# Nanobody substitutions at the surface of CutA

The target was the divalent-cation tolerance protein CutA from Candidatus Pantoea edessiphila. The site spanned polar and charged helix surfaces, neighbouring strands bearing aromatic side chains, and adjoining loops.

Target sequence: MSVIIVISTIPKQQADRIAKKLLESRLAACITLIPGVISYYFWDNKLQKTNEFQMLIKSDQINQERLLNLLREIHPYELPELLVIPIQYADEKYNVWLKECLTKIK

Starting nanobody (VHH, 116 residues): QVQLVESGGGLVQPGGRLRLSCAASGFKSKPYLDQWYRQSPGTERELVAAIGHSGSYTDYGDSVKGRFTISRDNAKTTVYLEMNSLKPEDTATYYCSAITQRKEYWGRGTQVTVSS

The two are predicted to dock like this:
């Protein structure tokens, strides 16, 4: 079964709360927060520089759509970064643990 | 130019009610997420309530669930916090916050004191 990582930037003030909500939903097995991230982008033809956190959300393909729907609902940004990276290989013991953390579908 | 202004704070007895308002001005687009936070001296700022753009998403801190209600009037660009069954531990400075275009904006805060 395919492991995925959803990557999404998030403001510092909401990072901990959102990570906990994602974990409690059992739609993600682990959320890694990387602080001190700086994003550069154009918005309204103006260069923007934003300090934020990077989330790495570990889940699987079965829970992907429900996880993305939850993120769209609770994410503080209007246009959030929501990118899914399929994982080529997950070590067997890690994959077992991950599935035990996630919502079980029979 | 961008401003969030809280109002409605004050002194109230335990068991009382207050309604806080947060008026937003100077935004080019309506905020996507509106929130209330509070902070007591010597503590970290904690979430009280949040409401999403559509109004269908709301979230509350555990200590205020069932007693506080967040709402928004988009026509007036005002966010409200209805505070019922107030307790001394609700005493804090209350801040409204809004996020638009990946930027956070904060008000100056309004004091709520719950005391006999």
């Amino acid at each position: 079964m395919s492991v995925i990582i959803v990557i999404s930037t998030i403001p510092k003030q909401q990072a901990d709360r959102i990570a906990k909500k994602l974990l409690e939903s059992r739609l993600a097995a682990c959320i890694t927060l990387i602080p001190g991230v700086i994003s550069y982008y154009f918005w309204d033809n103006k260069l923007q520089k934003t300090n934020e956190f990077q989330m790495l959300i570990k889940s699987d393909q079965i829970n992907q759509e429900r996880l993305l729907n939850l993120l769209r609902e609770i994410h503080p940004y209007e246009l959030p970064e929501l990118l899914v990276i399929p994982i080529q290989y997950a070590d067997e013991k890690y994959n077992v643990w991950l599935k035990e953390c996630l919502t079980k579908i029979k | 130019q961008v401003q969030l202004v809280e109002s409605g704070g004050g002194l109230v007895q335990p068991g009382g009610r207050l309604r806080l308002s947060c008026a937003a001005s100077g935004f080019k687009s309506k905020p996507y997420l509106d929130q209330w936070y509070r902070q007591s001296p010597g503590t970290e700022r904690e979430l009280v309530a949040a409401i999403g753009h559509s109004g269908s998403y709301t979230d509350y801190g555990d200590s205020v669930k069932g007693r506080f209600t967040i709402s928004r009037d988009n026509a007036k660009t005002t966010v409200y916090l209805e505070m019922n069954s107030l307790k001394p531990e609700d005493t804090a400075t209350y801040y409204c916050s809004a996020i638009t275009q990946r930027k956070e904006y904060w008000g100056r805060g309004t004091q709520v004191t719950v005391s006999s």

Every structure and binding outcome described here was computed rather than measured. Numbering runs sequentially along each chain and follows no antibody scheme. Substitutions were always in the binder, and the starting design served as the first lead.

## 1. T100→Y

T100 in CDR3 had no stable contact with the target. Tyrosine was predicted to leave binding essentially unchanged and was not kept. The larger ring found no steady partner either, which probably explains the indifference.

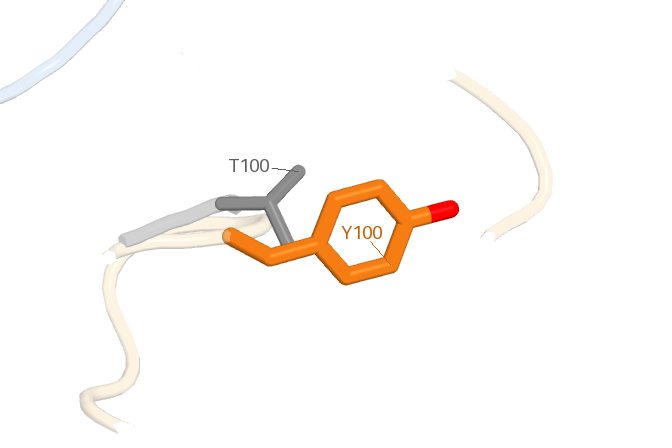
T100→Y, with the old side chain gray and the new one orange; target residues, blue in close-ups, are too distant to appear here. Here and below, any dashes link polar atoms that lie close in one sampled model; some don't hold up in repeat predictions, and the text doesn't count them.

## 2. L33→M, Y57→R

L33 in CDR1 rested on target P76, while Y57 in CDR2 hydrogen-bonded to target R17 and lay against I74. Predicted binding stayed about level, and the current lead stood. M33 preserved the proline contact, whereas R57 only grazed target E73 and I74. New contacts elsewhere, including binder Q101 with target L79, may have compensated.

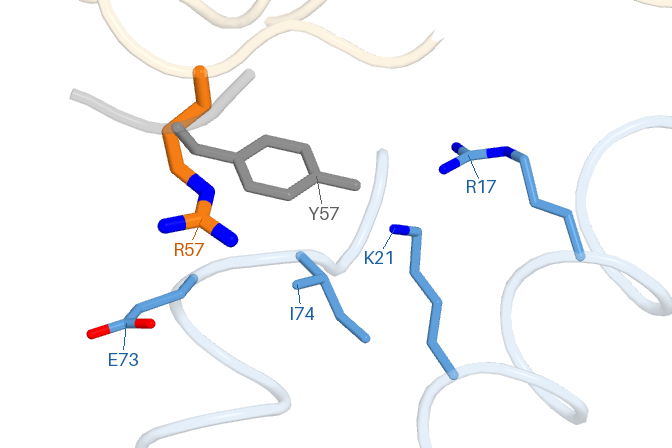
Y57→R beside target R17, K21, E73 and I74.

## 3. Y57→Q, Q101→L, K103→Y, E104→L

Y57 contacted target R17 and I74. In CDR3, Q101 leaned on target W43, K103 hydrogen-bonded to target Q48, and E104 skimmed target P11, Q13 and Q14. The mutant was predicted to impair binding and was dropped. It could not be placed reliably on CutA, so no particular contact explained the loss.

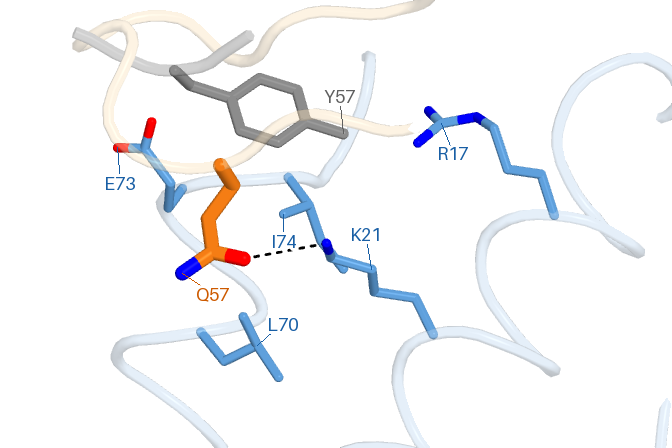
Y57→Q with target R17, K21, E73 and I74.

## 4. K28→R, R102→T

K28 in CDR1 sat near the similarly charged target K46. R102 in CDR3 formed a salt bridge with target E52, hydrogen-bonded to T9 and lay against Y41 and Y77. The result was a predicted loss, and neither substitution was kept. The binding geometry became uncertain, plausibly because threonine lacks arginine's reach and charge.

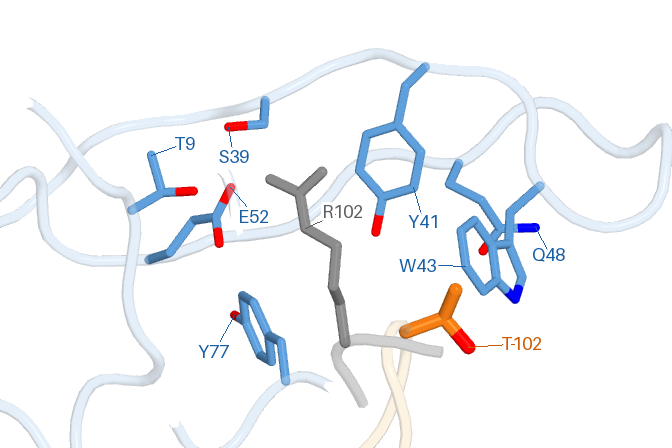
R102→T among target T9, Y41, E52 and Y77.

## 5. K28→I, R102→F

Hydrophobic residues replaced the lysine near target K46 and the arginine paired with target E52. This pair was predicted to impair binding and was set aside. No dependable complex emerged. Phenylalanine could in principle suit the target's tyrosines, but it cannot supply a salt bridge.

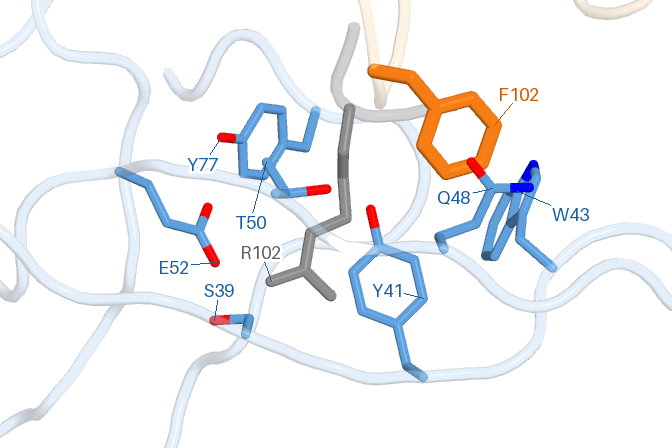
R102→F among target Y41, W43, E52 and Y77.

## 6. Y32→F, G52→K

Y32 in CDR1 lay against target Y77 and E78, while G52 in CDR2 had no steady partner. A large predicted gain made this mutant the current lead. F32 added contact with target P76, and K52 hydrogen-bonded to the backbone of target R72, E73 and H75. Lysine probably capped the end of that helix, where exposed carbonyl oxygens favor a positive charge, although neither substitution was tested alone.

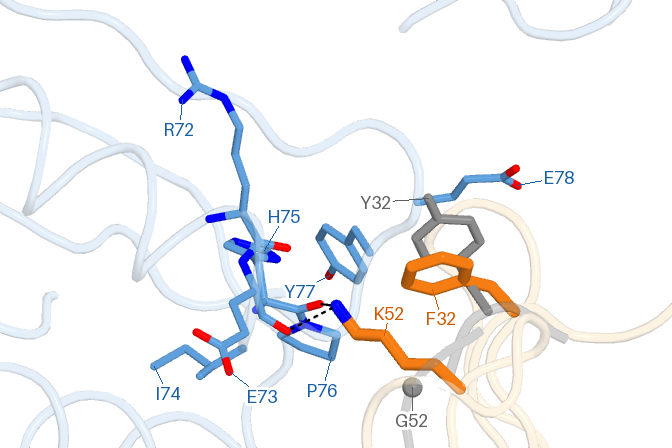
Y32→F and G52→K along target residues R72 to E78.

## 7. Q101→I

Binder Q101 rested against target W43. Isoleucine brought a predicted loss, so glutamine stayed. I101 retained the tryptophan contact and added a backbone hydrogen bond with target E78, but binder R102 lost a hydrogen bond to target S39. The branched side chain may have shifted CDR3 unfavorably.

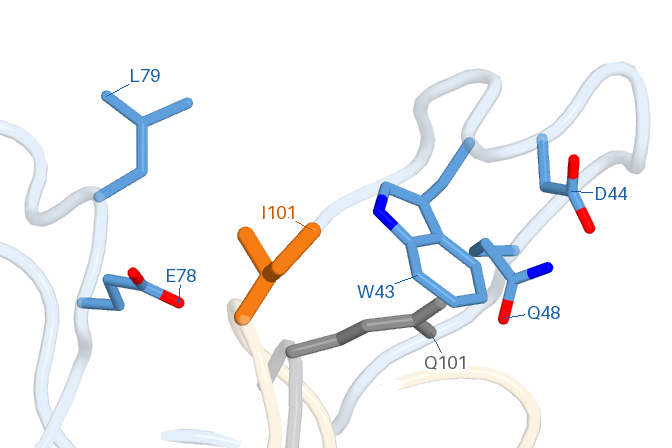
Q101→I near target W43, E78 and L79.

## 8. K28→R, I99→V, R102→K, K103→R

K28 lay near target K46. In CDR3, I99 covered target P76 and Y77, R102 reached target E52, and K103 bonded to target Q48. These conservative substitutions were predicted to impair binding and were discarded. K102 kept the salt bridge but lost target T9, S39 and Y41, and V99 lost target P76. R28 and R103 only brushed target D44 and Q48, respectively. Preserving charge was apparently insufficient without matching shape.

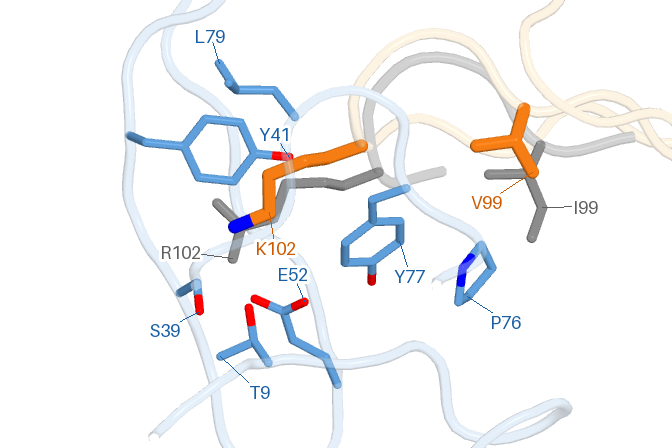
R102→K and I99→V with target T9, S39, E52, P76 and Y77.

## 9. F32→Y, Y57→F, I99→V, R102→H

Binder F32 and I99 shared target P76 and Y77, Y57 lay on target E73 and I74, and R102 paired with target E52. The predicted loss was large, leaving the current lead in place. The model settled on no trustworthy arrangement. Histidine, shorter than arginine and mostly neutral, was a plausible contributor.

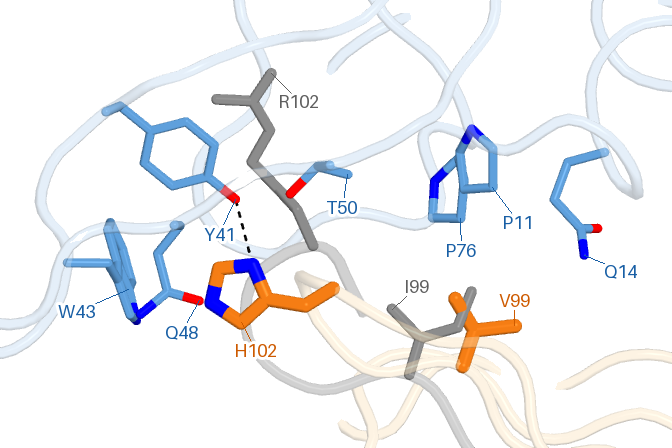
R102→H and I99→V with target Y41, W43, Q48 and P76.

## 10. K28→T

Binder K28 still sat close to target K46. Threonine made no appreciable difference to predicted binding and was not adopted. T28 had no stable contact, suggesting that repulsion between the lysines had cost little.

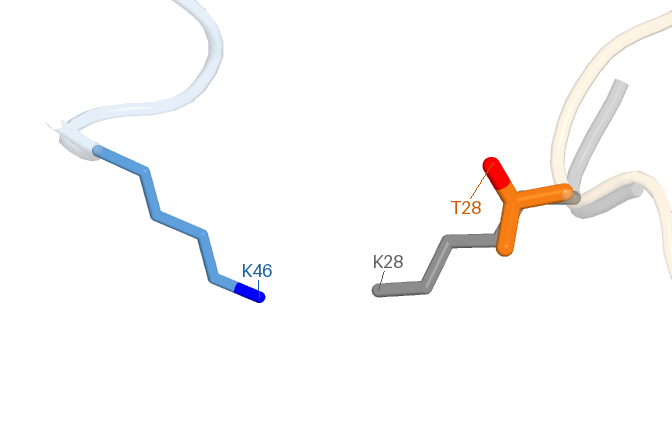
K28→T near target K46.

## 11. F32→M, Q35→Y, R102→Y, E104→D

F32 covered target P76 to E78, Q35 (CDR1) and E104 hydrogen-bonded to target Q14, and R102 bridged to target E52. The mutant was predicted to impair binding severely and was rejected. Its placement was too uncertain to interpret, though removing R102 again accompanied a loss.

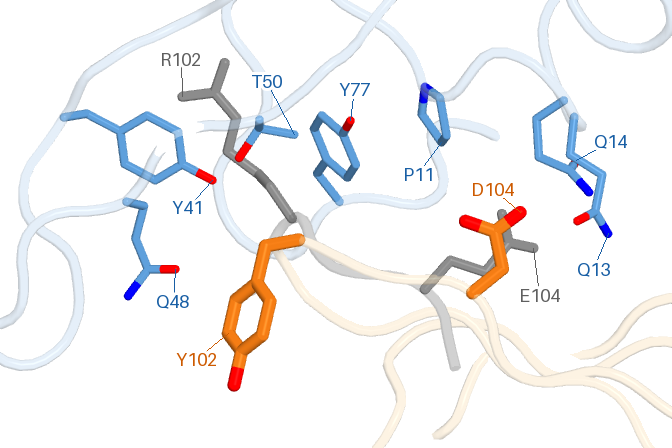
R102→Y and E104→D with target P11, Q14, Y41 and Y77.

## 12. L33→Y

Binder L33 sat against target P76. Tyrosine was predicted to improve binding and entered the current lead. Y33 touched the same proline, so no new partner explained the gain. Aromatic rings often stack well on proline, which may have improved the fit.

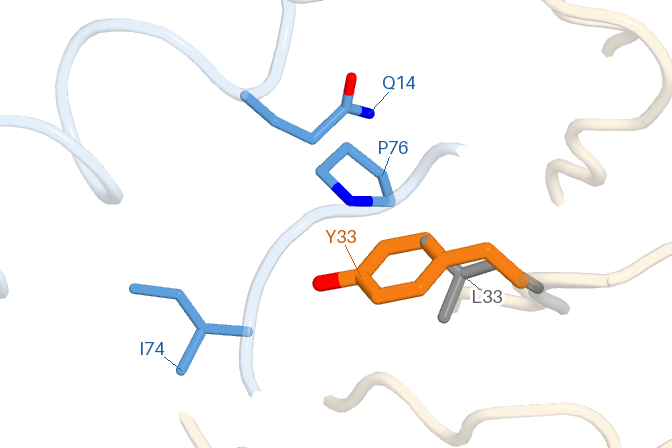
L33→Y beside target Q14, I74 and P76.

## 13. K28→T, H53→R, T100→Y, Q101→G

K28, H53 (CDR2) and T100 had no steady partners in the current lead, while Q101 touched target W43. The combination gave a predicted gain and was carried forward. R53 formed a salt bridge with target E78, T28 met target D44, and Y100 hydrogen-bonded to that aspartate. G101 made only glancing contact.

T28 and Y100 had each been neutral in earlier leads. The benefit may therefore have come from the salt bridge, or from glycine letting CDR3 reposition its tyrosine.

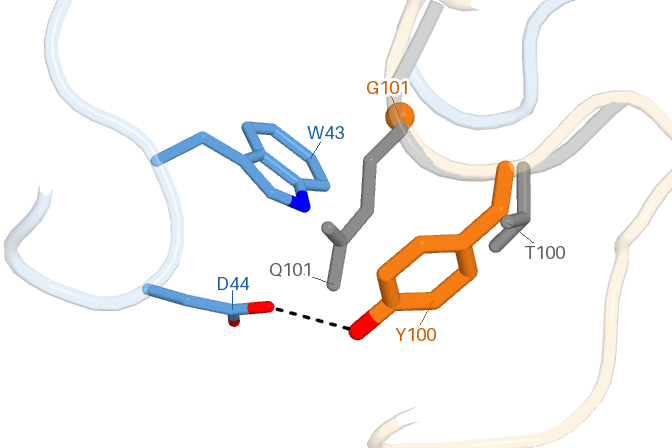
Q101→G and T100→Y beside target W43 and D44.

## 14. D59→Q, G101→A

D59 in CDR2 formed salt bridges with target R17 and K21, and G101 skimmed target W43 and Y77. A predicted loss followed, and the current lead was retained. Q59 kept only a hydrogen bond to target K21, and the backbone of binder Y60 released target R17. Losing the charge pairing probably outweighed A101's contacts with target Y41 and W43, though alanine may also have restricted the loop.

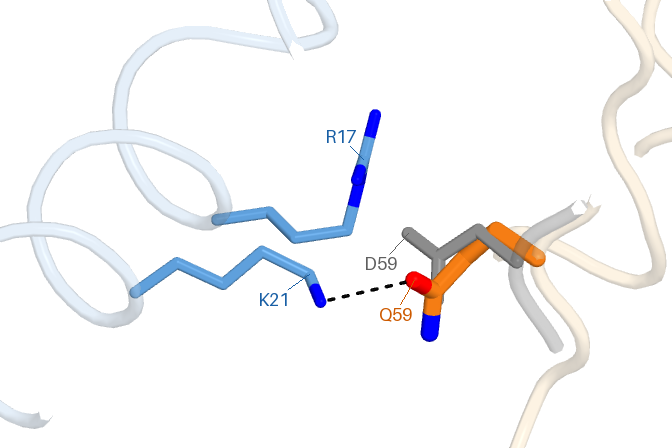
D59→Q facing target R17 and K21.

## 15. K30→I, E104→T

K30 in CDR1 lacked a stable contact, whereas E104 touched target P11 and hydrogen-bonded to Q14. The pair was predicted to improve binding and joined the current lead. I30 found no partner, T104 lightly touched target P11 and Q13, and binder K103 settled against target Q48. These modest changes did not clearly explain the gain.

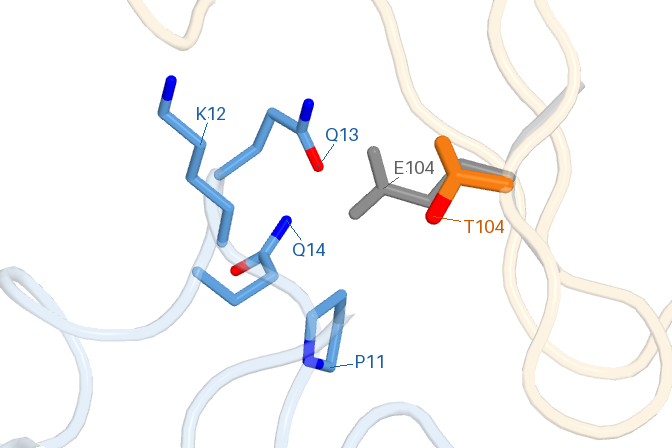
E104→T beside target P11, K12, Q13 and Q14.

## 16. K52→Y, R53→L, Y100→S, K103→V

K52 held the target's helix end, R53 paired with target E78, Y100 contacted target W43 and D44, and K103 bonded to target Q48. The mutant showed a large predicted loss and was dropped. Y52 contacted target I74 and H75 without reproducing lysine's backbone bonds. L53 and S100 disengaged, and V103 scarcely reached the target. The combined removal of polar contacts was the likely cause.

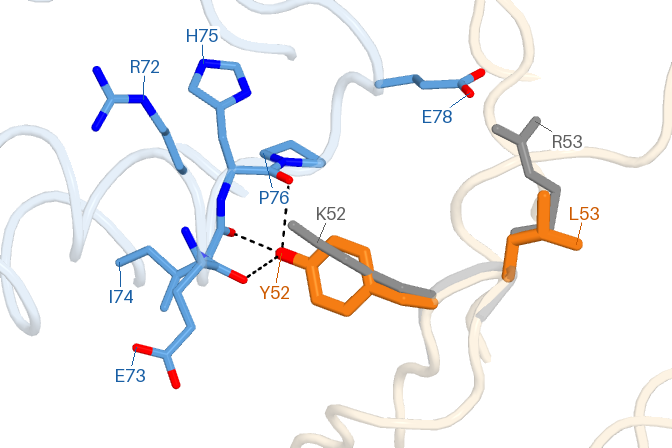
K52→Y and R53→L with target R72, E73, I74, H75 and E78.

## 17. T28→D, Y33→L, Y100→L, K103→P

Binder T28 and Y100 hydrogen-bonded to target D44, Y33 lay on target Q14 and P76, and K103 engaged target Q48. These substitutions were predicted to impair binding greatly and were not kept. D28 and L100 had no steady partners, L33 retained only target P76, and P103 touched target W43 instead of Q48. Lost hydrogen bonds probably mattered, and D28 may also have been repelled by target D44.

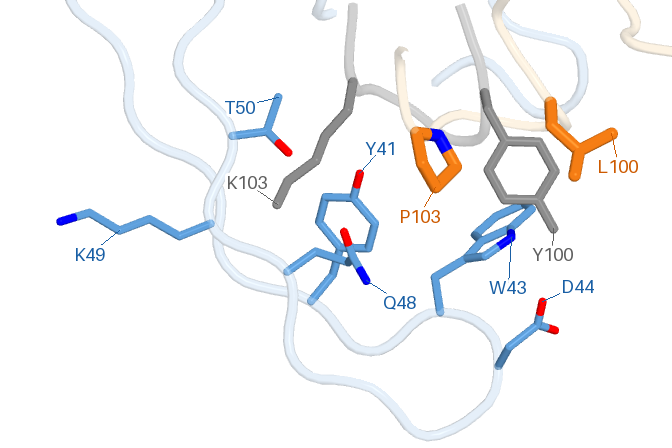
K103→P and Y100→L with target Y41, W43, D44 and Q48.

## What the predictions favor

The best design was mutant 15, a large predicted gain over the start. It carried K28→T, K30→I, Y32→F, L33→Y, G52→K, H53→R, T100→Y, Q101→G and E104→T, and its interface was modelled with confidence.

Final sequence: QVQLVESGGGLVQPGGRLRLSCAASGFTSIPFYDQWYRQSPGTERELVAAIKRSGSYTDYGDSVKGRFTISRDNAKTTVYLEMNSLKPEDTATYYCSAIYGRKTYWGRGTQVTVSS

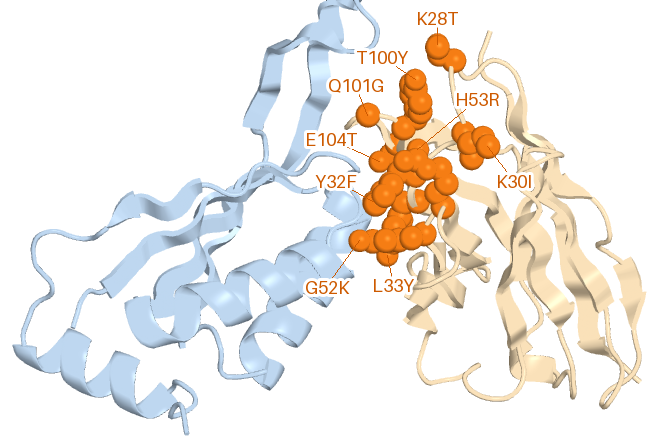
The final complex, with the target pale blue, the binder pale orange and side chains that differ from the start as orange spheres.

The predictions favor a binder that covers target P76 and Y77 with aromatic residues at 32 and 33 and isoleucine at 99, then surrounds that patch with matched charges. These are arginine at 102 for target E52, lysine at 52 for the helix-end backbone, arginine at 53 for target E78, and aspartate at 59 for target R17 and K21. Hydrogen-bond donors at 28 and 100 suit target D44, as lysine at 103 suits target Q48. Binder Q35 and Y37 supply polar partners for target Q14.

The predictions argue against isoleucine at 101, neutralizing D59, or stripping polar contacts from CDR2 and CDR3. Every mutant that replaced R102 gave a predicted loss, even with lysine there, although each also carried other substitutions.